# Designing a minibinder for 3-deoxy-manno-octulosonate cytidylyltransferase

The target is 3-deoxy-manno-octulosonate cytidylyltransferase from Alphaproteobacteria.

Target sequence: MTDYVMNCRIMSTKASPVIIIPARMAANRLPGKPLADIAGKPMICHVWERAMAAAVAPVWVATDDAEIAAVVRNAGGEAVLTRADHPSGSDRTFEAVSLIDPDGQYNLVLNLQG

Starting binder: PKIIVITISIRNKKKKIKKIRILTIQAKKDKKEKPYEGEDIIFAIEFGDVTFYVSFSDEELDEEDKEIAEEAKIIAIKFSKVAAEILKLLKLL

Predicted complex (target, then binder):
Amino acid sequence: MTDYVMNCRIMSTKASPVIIIPARMAANRLPGKPLADIAGKPMICHVWERAMAAAVAPVWVATDDAEIAAVVRNAGGEAVLTRADHPSGSDRTFEAVSLIDPDGQYNLVLNLQG
Amino acid sequence: PKIIVITISIRNKKKKIKKIRILTIQAKKDKKEKPYEGEDIIFAIEFGDVTFYVSFSDEELDEEDKEIAEEAKIIAIKFSKVAAEILKLLKLL
């Protein structure tokens, strides 16, 4: 128990993670319909807030939709516009990381999708 | 089918992702469903009627990347709680 915790603290200096939430208006899964209202707030804002609350990494929403980006930014979040023609959320995430991190400071990419 | 998937990938300094998926967190509603084949299960966490599976693959990692991957396991544990909270939101839809 104690040794595991100590080893985790010792090893924590190697990772530089970033969290990407790929989102588009035509999504049928997580994050579902990004602008769907839940308790007076868009779904994507709820997802972003919970990812931020984990306090493990910066969180960016990656989307081709300017309204989604604006909604996230108005709520105080980070968003990056990506191309619309990505076949998957993973492809959108790859583009987003290249746009937000041109110098390669993040060495772990957390792709939060369904 | 999968309800939520979180993947963790290692990215090199040339901005290329070296490993597409080293850690996967999957939320499954059907207890008979299995996680991705070909990956080792590290642990499973139950939240109500949903099971989250955390799986790992490091066969193609060099020594430096293996050290990063170990820290990613700690991050995956922390992020499994986020997955559970997001799943609660999705049930409201």
């Amino acid at each position: 128990m104690t040794d595991y915790v100590m080893n985790c603290r010792i090893m924590s200096t190697k990772a530089s993670p970033v969290i990407i939430i790929p989102a588009r208006m035509a999504a049928n899964r997580l994050p579902g319909k990004p602008l769907a209202d839940i308790a007076g707030k868009p779904m994507i804002c709820h997802v972003w807030e919970r990812a931020m609350a984990a306090a493990v990494a910066p969180v960016w929403v990656a989307t081709d939709d300017a309204e989604i980006a604006a909604v996230v930014r108005n709520a105080g979040g980070e968003a990056v516009l990506t191309r619309a023609d990505h076949p998957s959320g993973s492809d959108r995430t790859f583009e987003a990381v290249s746009l937000i991190d041109p110098d390669g400071q993040y060495n772990l990419v957390l792709n939060l999708q369904g | 089918p999968k309800i939520i998937v979180i993947t963790i990938s290692i990215r090199n300094k040339k901005k290329k992702i070296k490993k597409i998926r080293i850690l996967t967190i999957q939320a499954k509603k059907d207890k008979k469903e299995k996680p991705y084949e070909g990956e080792d299960i590290i642990f499973a966490i139950e939240f109500g009627d949903v099971t989250f599976y955390v799986s790992f693959s490091d066969e193609e990692l060099d020594e430096e990347d293996k050290e990063i991957a170990e820290e990613a396991k700690i991050i995956a544990i922390k992020f499994s709680k986020v997955a559970a909270e997001i799943l609660k939101l999705l049930k409201l839809l």

All structures and outcomes here are computed predictions, not experimental measurements.

## The binder's helix and first strand

How is I75R expected to bind relative to the reference, the best binder so far and initially the starting design? Likely much worse. Binder I75 sits in the helix against target P17 and V56, and with arginine there, no reliable complex is predicted. A long, charged side chain probably suits this nonpolar patch poorly.

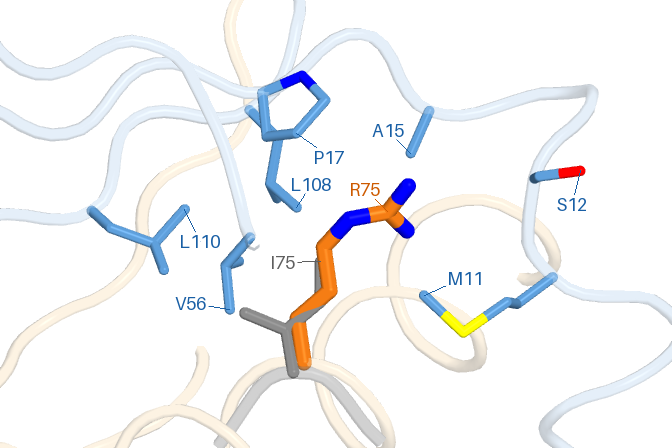
I75R near target P17 and V56, with the old side chain gray, the new one orange and target residues blue. Dashes in these pictures mark polar contacts in a single prediction; the description keeps to bonds found in a majority of the models.

Is E85Q+I86H likely to make the binder stickier? No, likely far less sticky. In the reference helix, E85 lies against target R50, and I86 against target V47 and L112. The variant has no dependable binding pose. Removing a negative charge beside arginine and putting a polar ring among hydrophobic residues could each contribute.

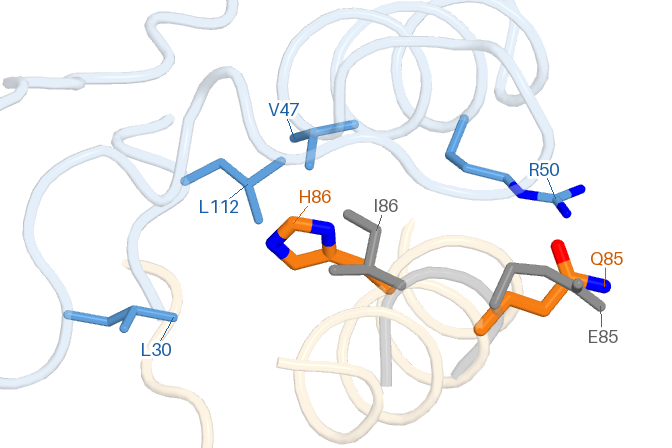
E85Q+I86H near target V47, R50 and L112.

If we introduce T7L, should we expect improvement? No, expect a decline. This first-strand position keeps its backbone hydrogen bond to target N111, but leucine adds no packing. Elsewhere, binder R11 loses target V109, binder F79 loses target L110, and binder K2 approaches the like-charged target K33. Threonine may better suit the polar neighbour N111.

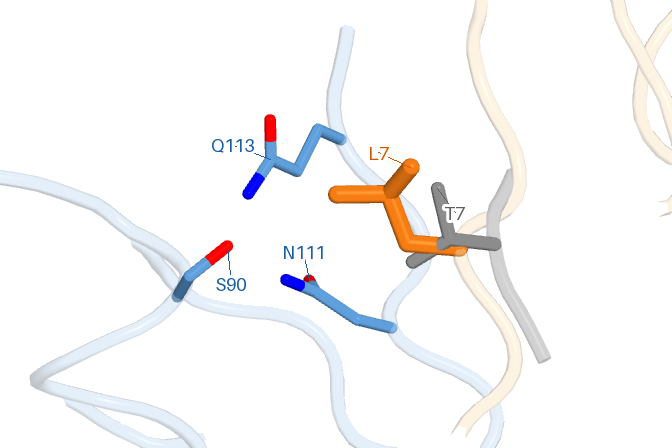
T7L near target S90, N111 and Q113.

## The tip of the helix

What effect is predicted for L90Q? A favourable one: modelled binding improves. Binder L90 packs against target L30 and M43, whereas glutamine hydrogen-bonds to the backbone of target G114. Binder L93 also gains contact with target A36. The amide's polar bond appears to be worth more than the lost packing, and this variant becomes the reference.

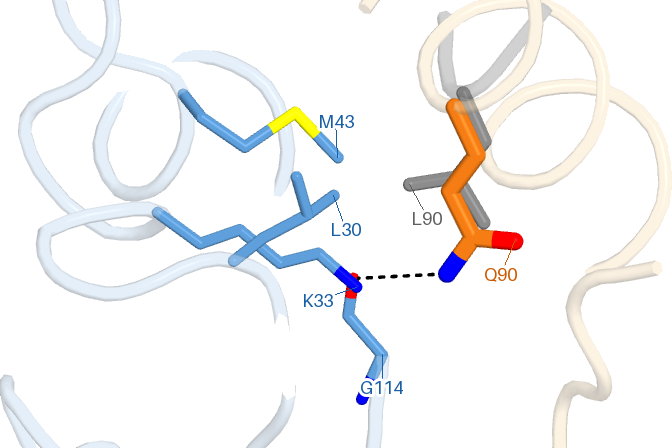
L90Q near target L30, M43 and G114.

How should I4R+I10W+L93D compare with the reference? Binding is likely severely impaired. Binder strand residues I4 and I10 only graze the target, while the terminal L93 rests on target K33, A36, I38 and M43. No convincing pose emerges for the variant. Aspartate on that mostly hydrophobic surface is a plausible cause, though the two bulky strand replacements could also interfere.

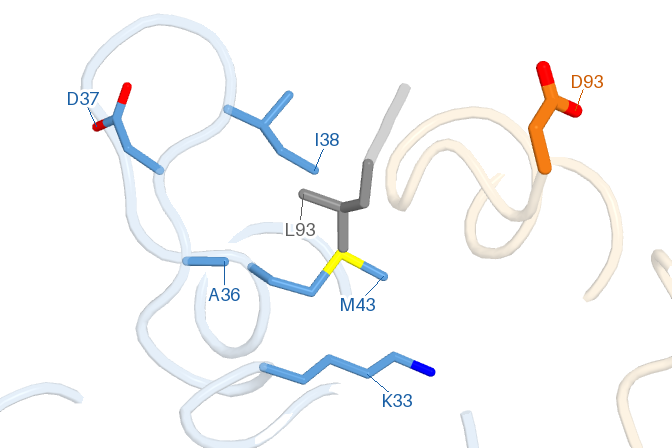
L93D near target A36, I38 and M43, with the variant laid onto the earlier design's pose.

## The strands and loop near target F94 and D103

Is S9Y+K13I likely to make the binder stickier? Yes, likely much stickier. Like serine, binder Y9 contacts target F94 and keeps a backbone hydrogen bond to target V109, but it offers a broad aromatic surface. In the loop, binder K13 only brushes target G104, whereas I13 packs against both D103 and G104. Either replacement may supply the gain, and both enter the reference.

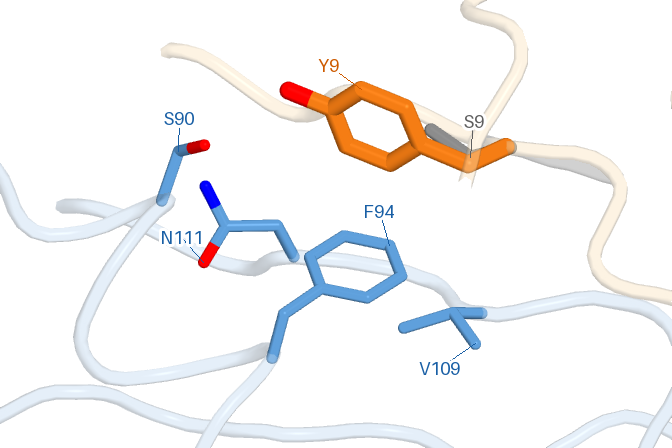
S9Y near target S90, F94 and V109.

If we introduce K19Y, should the binder improve? No, expect no meaningful change. On the binder's second strand, K19 already lies against target F94. Tyrosine keeps that contact and adds a hydrogen bond to the F94 backbone. The contacts do not explain why this brings no benefit, and K19 stays.

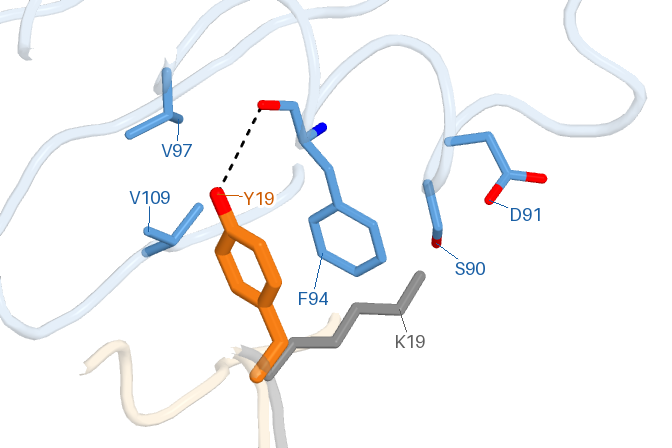
K19Y near target D91, F94 and V97.

What is the predicted effect of K18E+I75R+Q90L? Strongly unfavourable. Binder loop residue K18 hardly reaches target F94, but I75 covers target P17 and V56, and Q90 bonds to target G114. The variant cannot be placed reliably. I75R alone had the same effect earlier and may suffice here, although Q90L also undoes a favourable replacement.

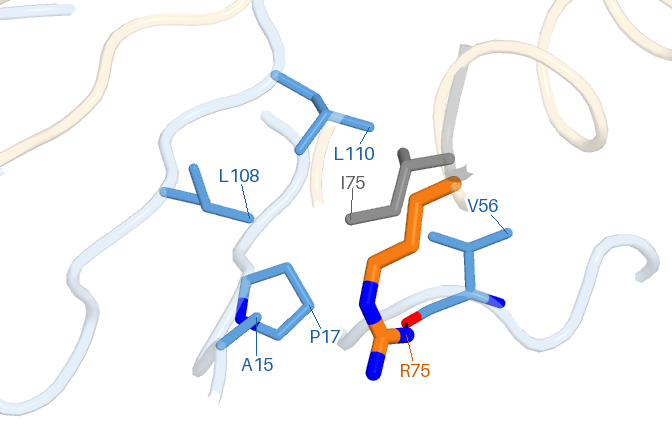
I75R near target P17, V56 and L108.

How is K2L+K19R+A72N expected to fare against the reference? Likely far worse. Binder L2 only skims target R29, where lysine had no steady contact. Binder R19 retains target F94 and adds a salt bridge to target D91. In the helix, however, A72 packs against target L108 and asparagine does not. A larger, polar side chain may fit badly there, outweighing the new salt bridge.

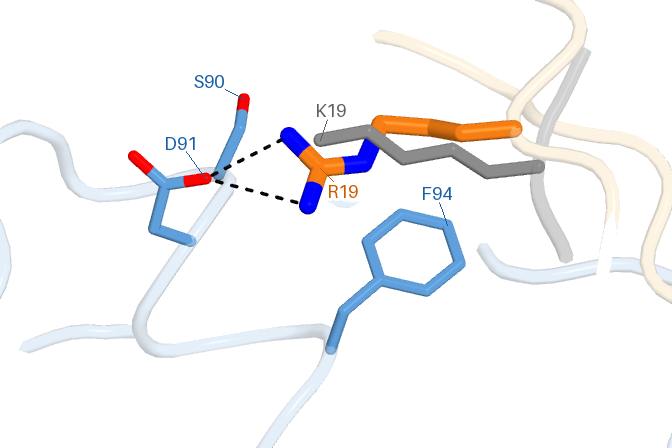
K19R near target S90, D91 and F94.

Is I13F+E70K likely to give a stickier binder? No, likely a less sticky one. Binder F13 touches target D103 and G104 just as isoleucine does, and helix position 70 has no steady contact with either side chain. The salt bridge from binder E67 to target K14 disappears. The ring's shape or the charge reversal could matter, but the contacts do not settle which.

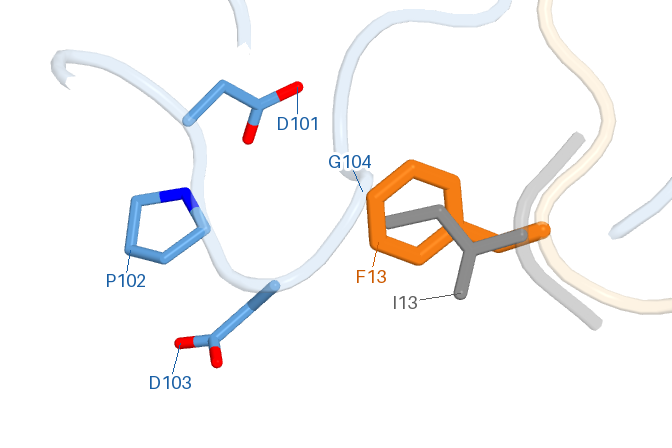
I13F near target D103 and G104.

## The helix face and neighbouring strands

If we introduce T7N+I68Q+I75D, should we expect improvement? No, expect a steep decline. The binder shifts on the target, although N7 preserves the backbone bond to target N111. Binder Q68 gains a hydrogen bond to the backbone of target N107 but gives up isoleucine's packing on K14 and A15. Binder D75 leaves target P17 and V56, again suggesting that charge is unwelcome at position 75.

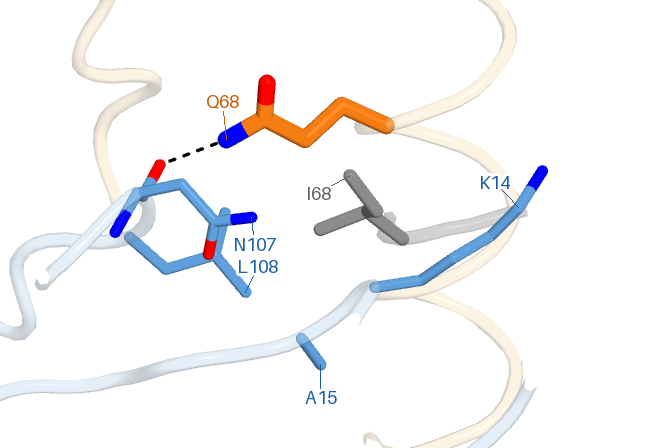
I68Q near target K14, A15, N107 and L108.

What effect should K19E+E67N have? A neutral one: predicted binding is essentially unaltered. Binder E19 still lies against target F94, while N67 in the helix loses glutamate's salt bridge to target K14. Unless the two effects cancel, that bridge contributes little and position 19 tolerates either charge. The reference stays.

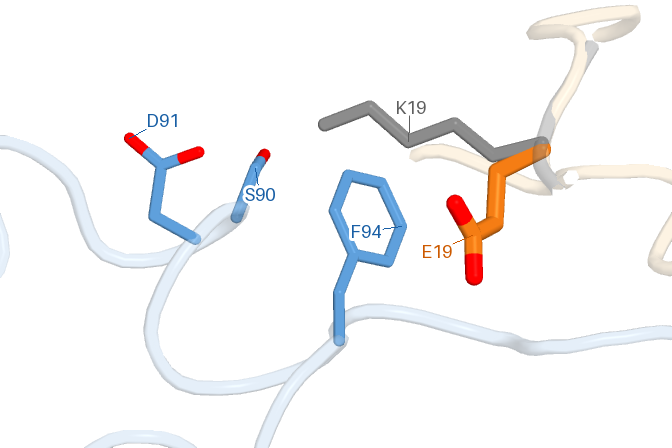
K19E near target S90, D91 and F94.

How is Y9F+Q90L expected to compare with the reference? Likely greatly impaired. Binder F9 retains the contacts with target F94 and V109 but lacks tyrosine's hydroxyl. Binder L90 trades the hydrogen bond to target G114 for packing on M43, and binder I68 loses target N107 and L108. Reversing L90Q probably costs something, while the hydroxyl's share cannot be separated.

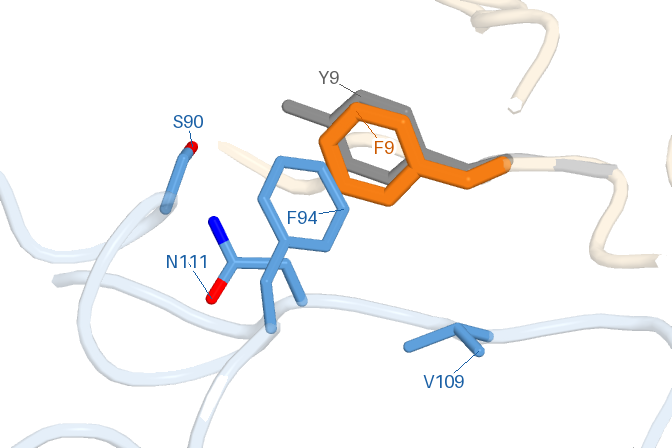
Y9F near target S90, F94 and V109.

Is I22L+L89F likely to make the binder stickier? No, likely much less sticky. Second-strand position 22 only grazes target L108 before and after. In the helix, L89 nestles among target I38, M43, H46 and R50, and phenylalanine loses M43. A rigid ring may fit this site poorly, though I22L could also disturb the binder's own packing.

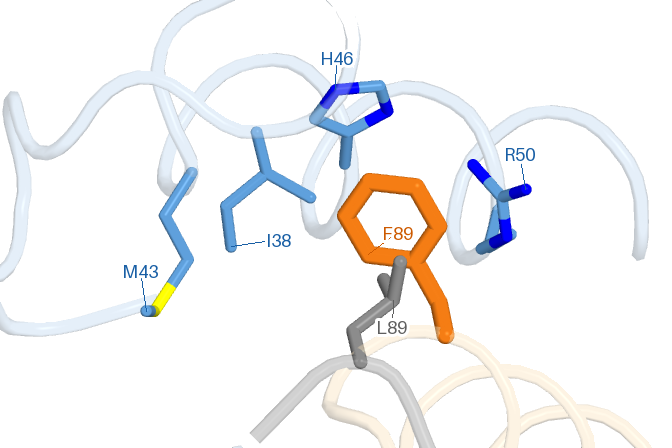
L89F near target I38, M43, H46 and R50.

Should we expect improvement from I13M+A72L? No, expect a large decline. Binder M13 makes only faint contact with target D103 and G104, where isoleucine packs. Binder L72 still meets target L108, but binder I6, K19 and I68 each lose a contact. Both the looser loop and crowding at position 72 are plausible causes.

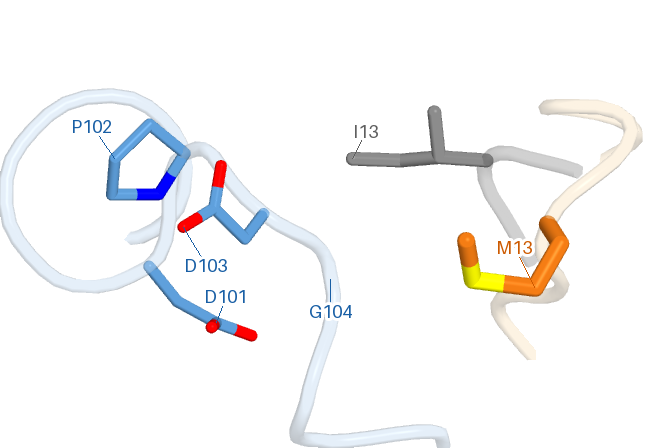
I13M near target D103 and G104.

What is the predicted effect of E67Q+E71W+V82A? Unfavourable: modelled binding suffers. All three lie in the binder's helix. Q67 exchanges the salt bridge to target K14 for contact with T13. W71 packs on target S12 and A15, swapping glutamate's hydrogen bonds to the K14 and A15 backbone for one to T13. A82 loses valine's packing on target R50. Since the bridge seemed dispensable earlier, the other two replacements are likelier causes.

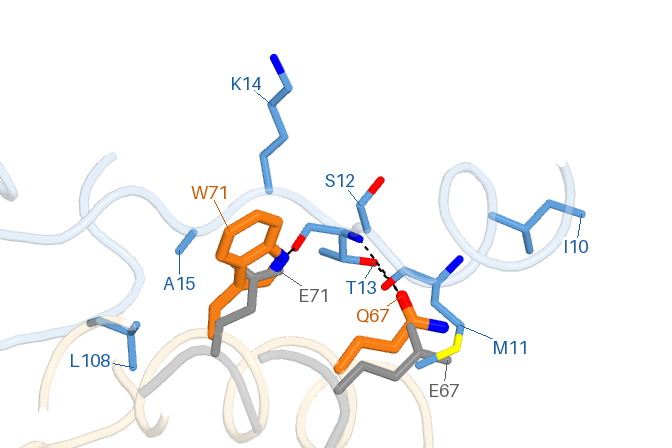
E67Q+E71W near target S12, T13, K14 and A15.

How should T7Y+Y9I+L89I bind relative to the reference? Likely much more weakly. Binder Y7 adds packing on target N111, I9 keeps target F94 and V109, and I89 touches the same four target residues as leucine. These contacts explain little. Losing the aromatic ring at position 9, or placing a beta-branched residue in the helix at 89, may worsen the fit.

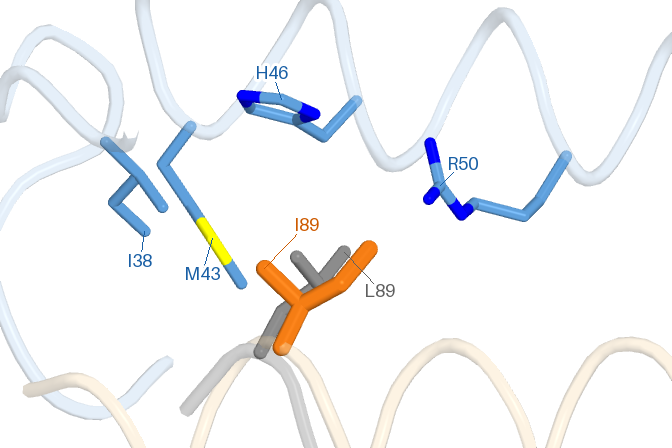
L89I near target I38, M43, H46 and R50.

## The strand edge and the middle of the helix

Is V5T+F79M+A84I likely to make the binder stickier? Yes, likely stickier. Binder T5 keeps valine's backbone hydrogen bond to target Q113, and helix position 84 still has no steady contact. Binder M79 holds target I19 and L110 but loses phenylalanine's contacts with A51, A54 and V56, while binder L89 gains target V47. Flexible methionine may let the helix settle better, but no replacement is tested alone. All three enter the reference.

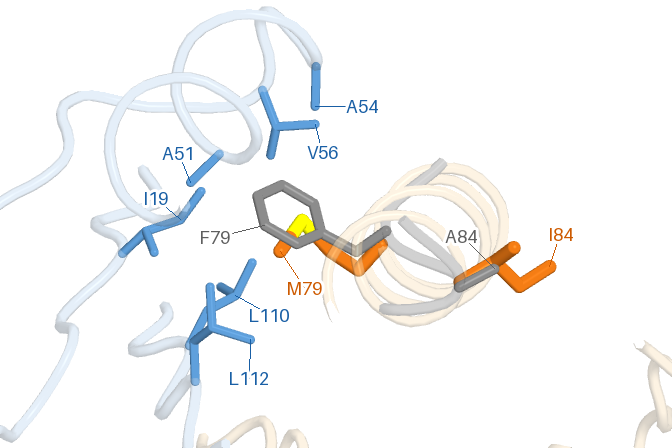
F79M+A84I near target I19, A51, A54, V56 and L110.

If we introduce I13L+E67N+M79R, should the binder improve? No, expect a sharp decline. In the reference, binder I13 packs on target D103 and G104, E67 pairs with target K14, and M79 lies against target I19 and L110. No trustworthy complex is predicted for the variant. Burying arginine at position 79 is the likeliest cause, though I13L may contribute.

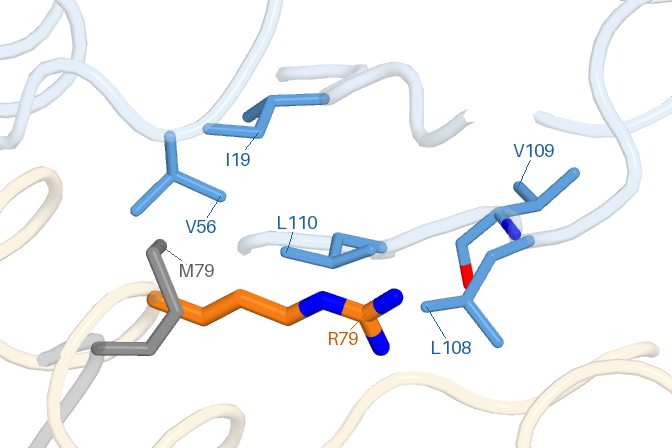
M79R near target I19, V56 and L110, with the variant laid onto the earlier design's pose.

## The whole interface

The best design carries V5T+S9Y+K13I+F79M+A84I+L90Q. It has a confidently modelled interface and is predicted to bind far better than the starting design.

Final binder: PKIITITIYIRNIKKKIKKIRILTIQAKKDKKEKPYEGEDIIFAIEFGDVTFYVSFSDEELDEEDKEIAEEAKIIAIKMSKVAIEILKLQKLL

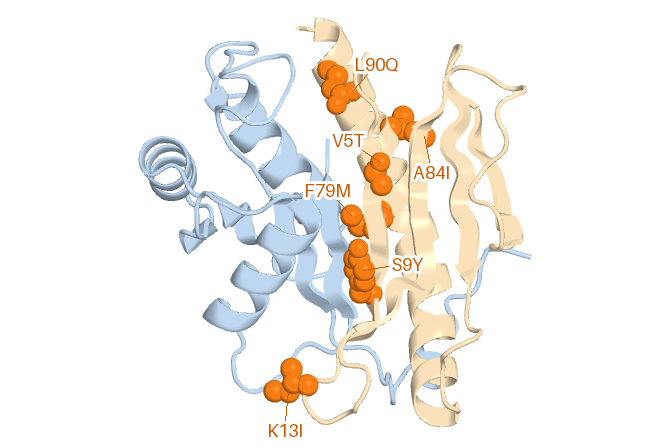
The final complex, with the target pale blue, the binder pale orange and side chains that differ from the start shown as orange spheres.

The predictions favour a binder strand that pairs its backbone, through positions 5, 7, 9 and 11, with target Q113, N111, V109 and N107. Threonine suits position 7, and binder R11 forms a salt bridge with target D101. Tyrosine at 9 and isoleucine at 13 are favoured as a pair. In the final model, Y9 packs on target F94 and hydrogen-bonds to S90, while I13 covers target D103 and G104.

Along the binder's helix, the predictions favour hydrophobic side chains of the right size: small A72 against target L108, I75 against P17 and V56, M79 against I19 and L110, I86 against V47 and L112, and L89 and L93 against I38 and M43. Polar groups fit where they have partners, with binder E71 at the backbone of target K14 and A15, E85 at R50, and especially Q90 at G114. Binder positions 19 and 67 appear more tolerant.

The clearest thing to avoid is charge at binder position 75. Trials with combined replacements also argue, less directly, against charge at 79 or 93, histidine at 86, larger residues at 72, and replacing Y9, I13 or L89.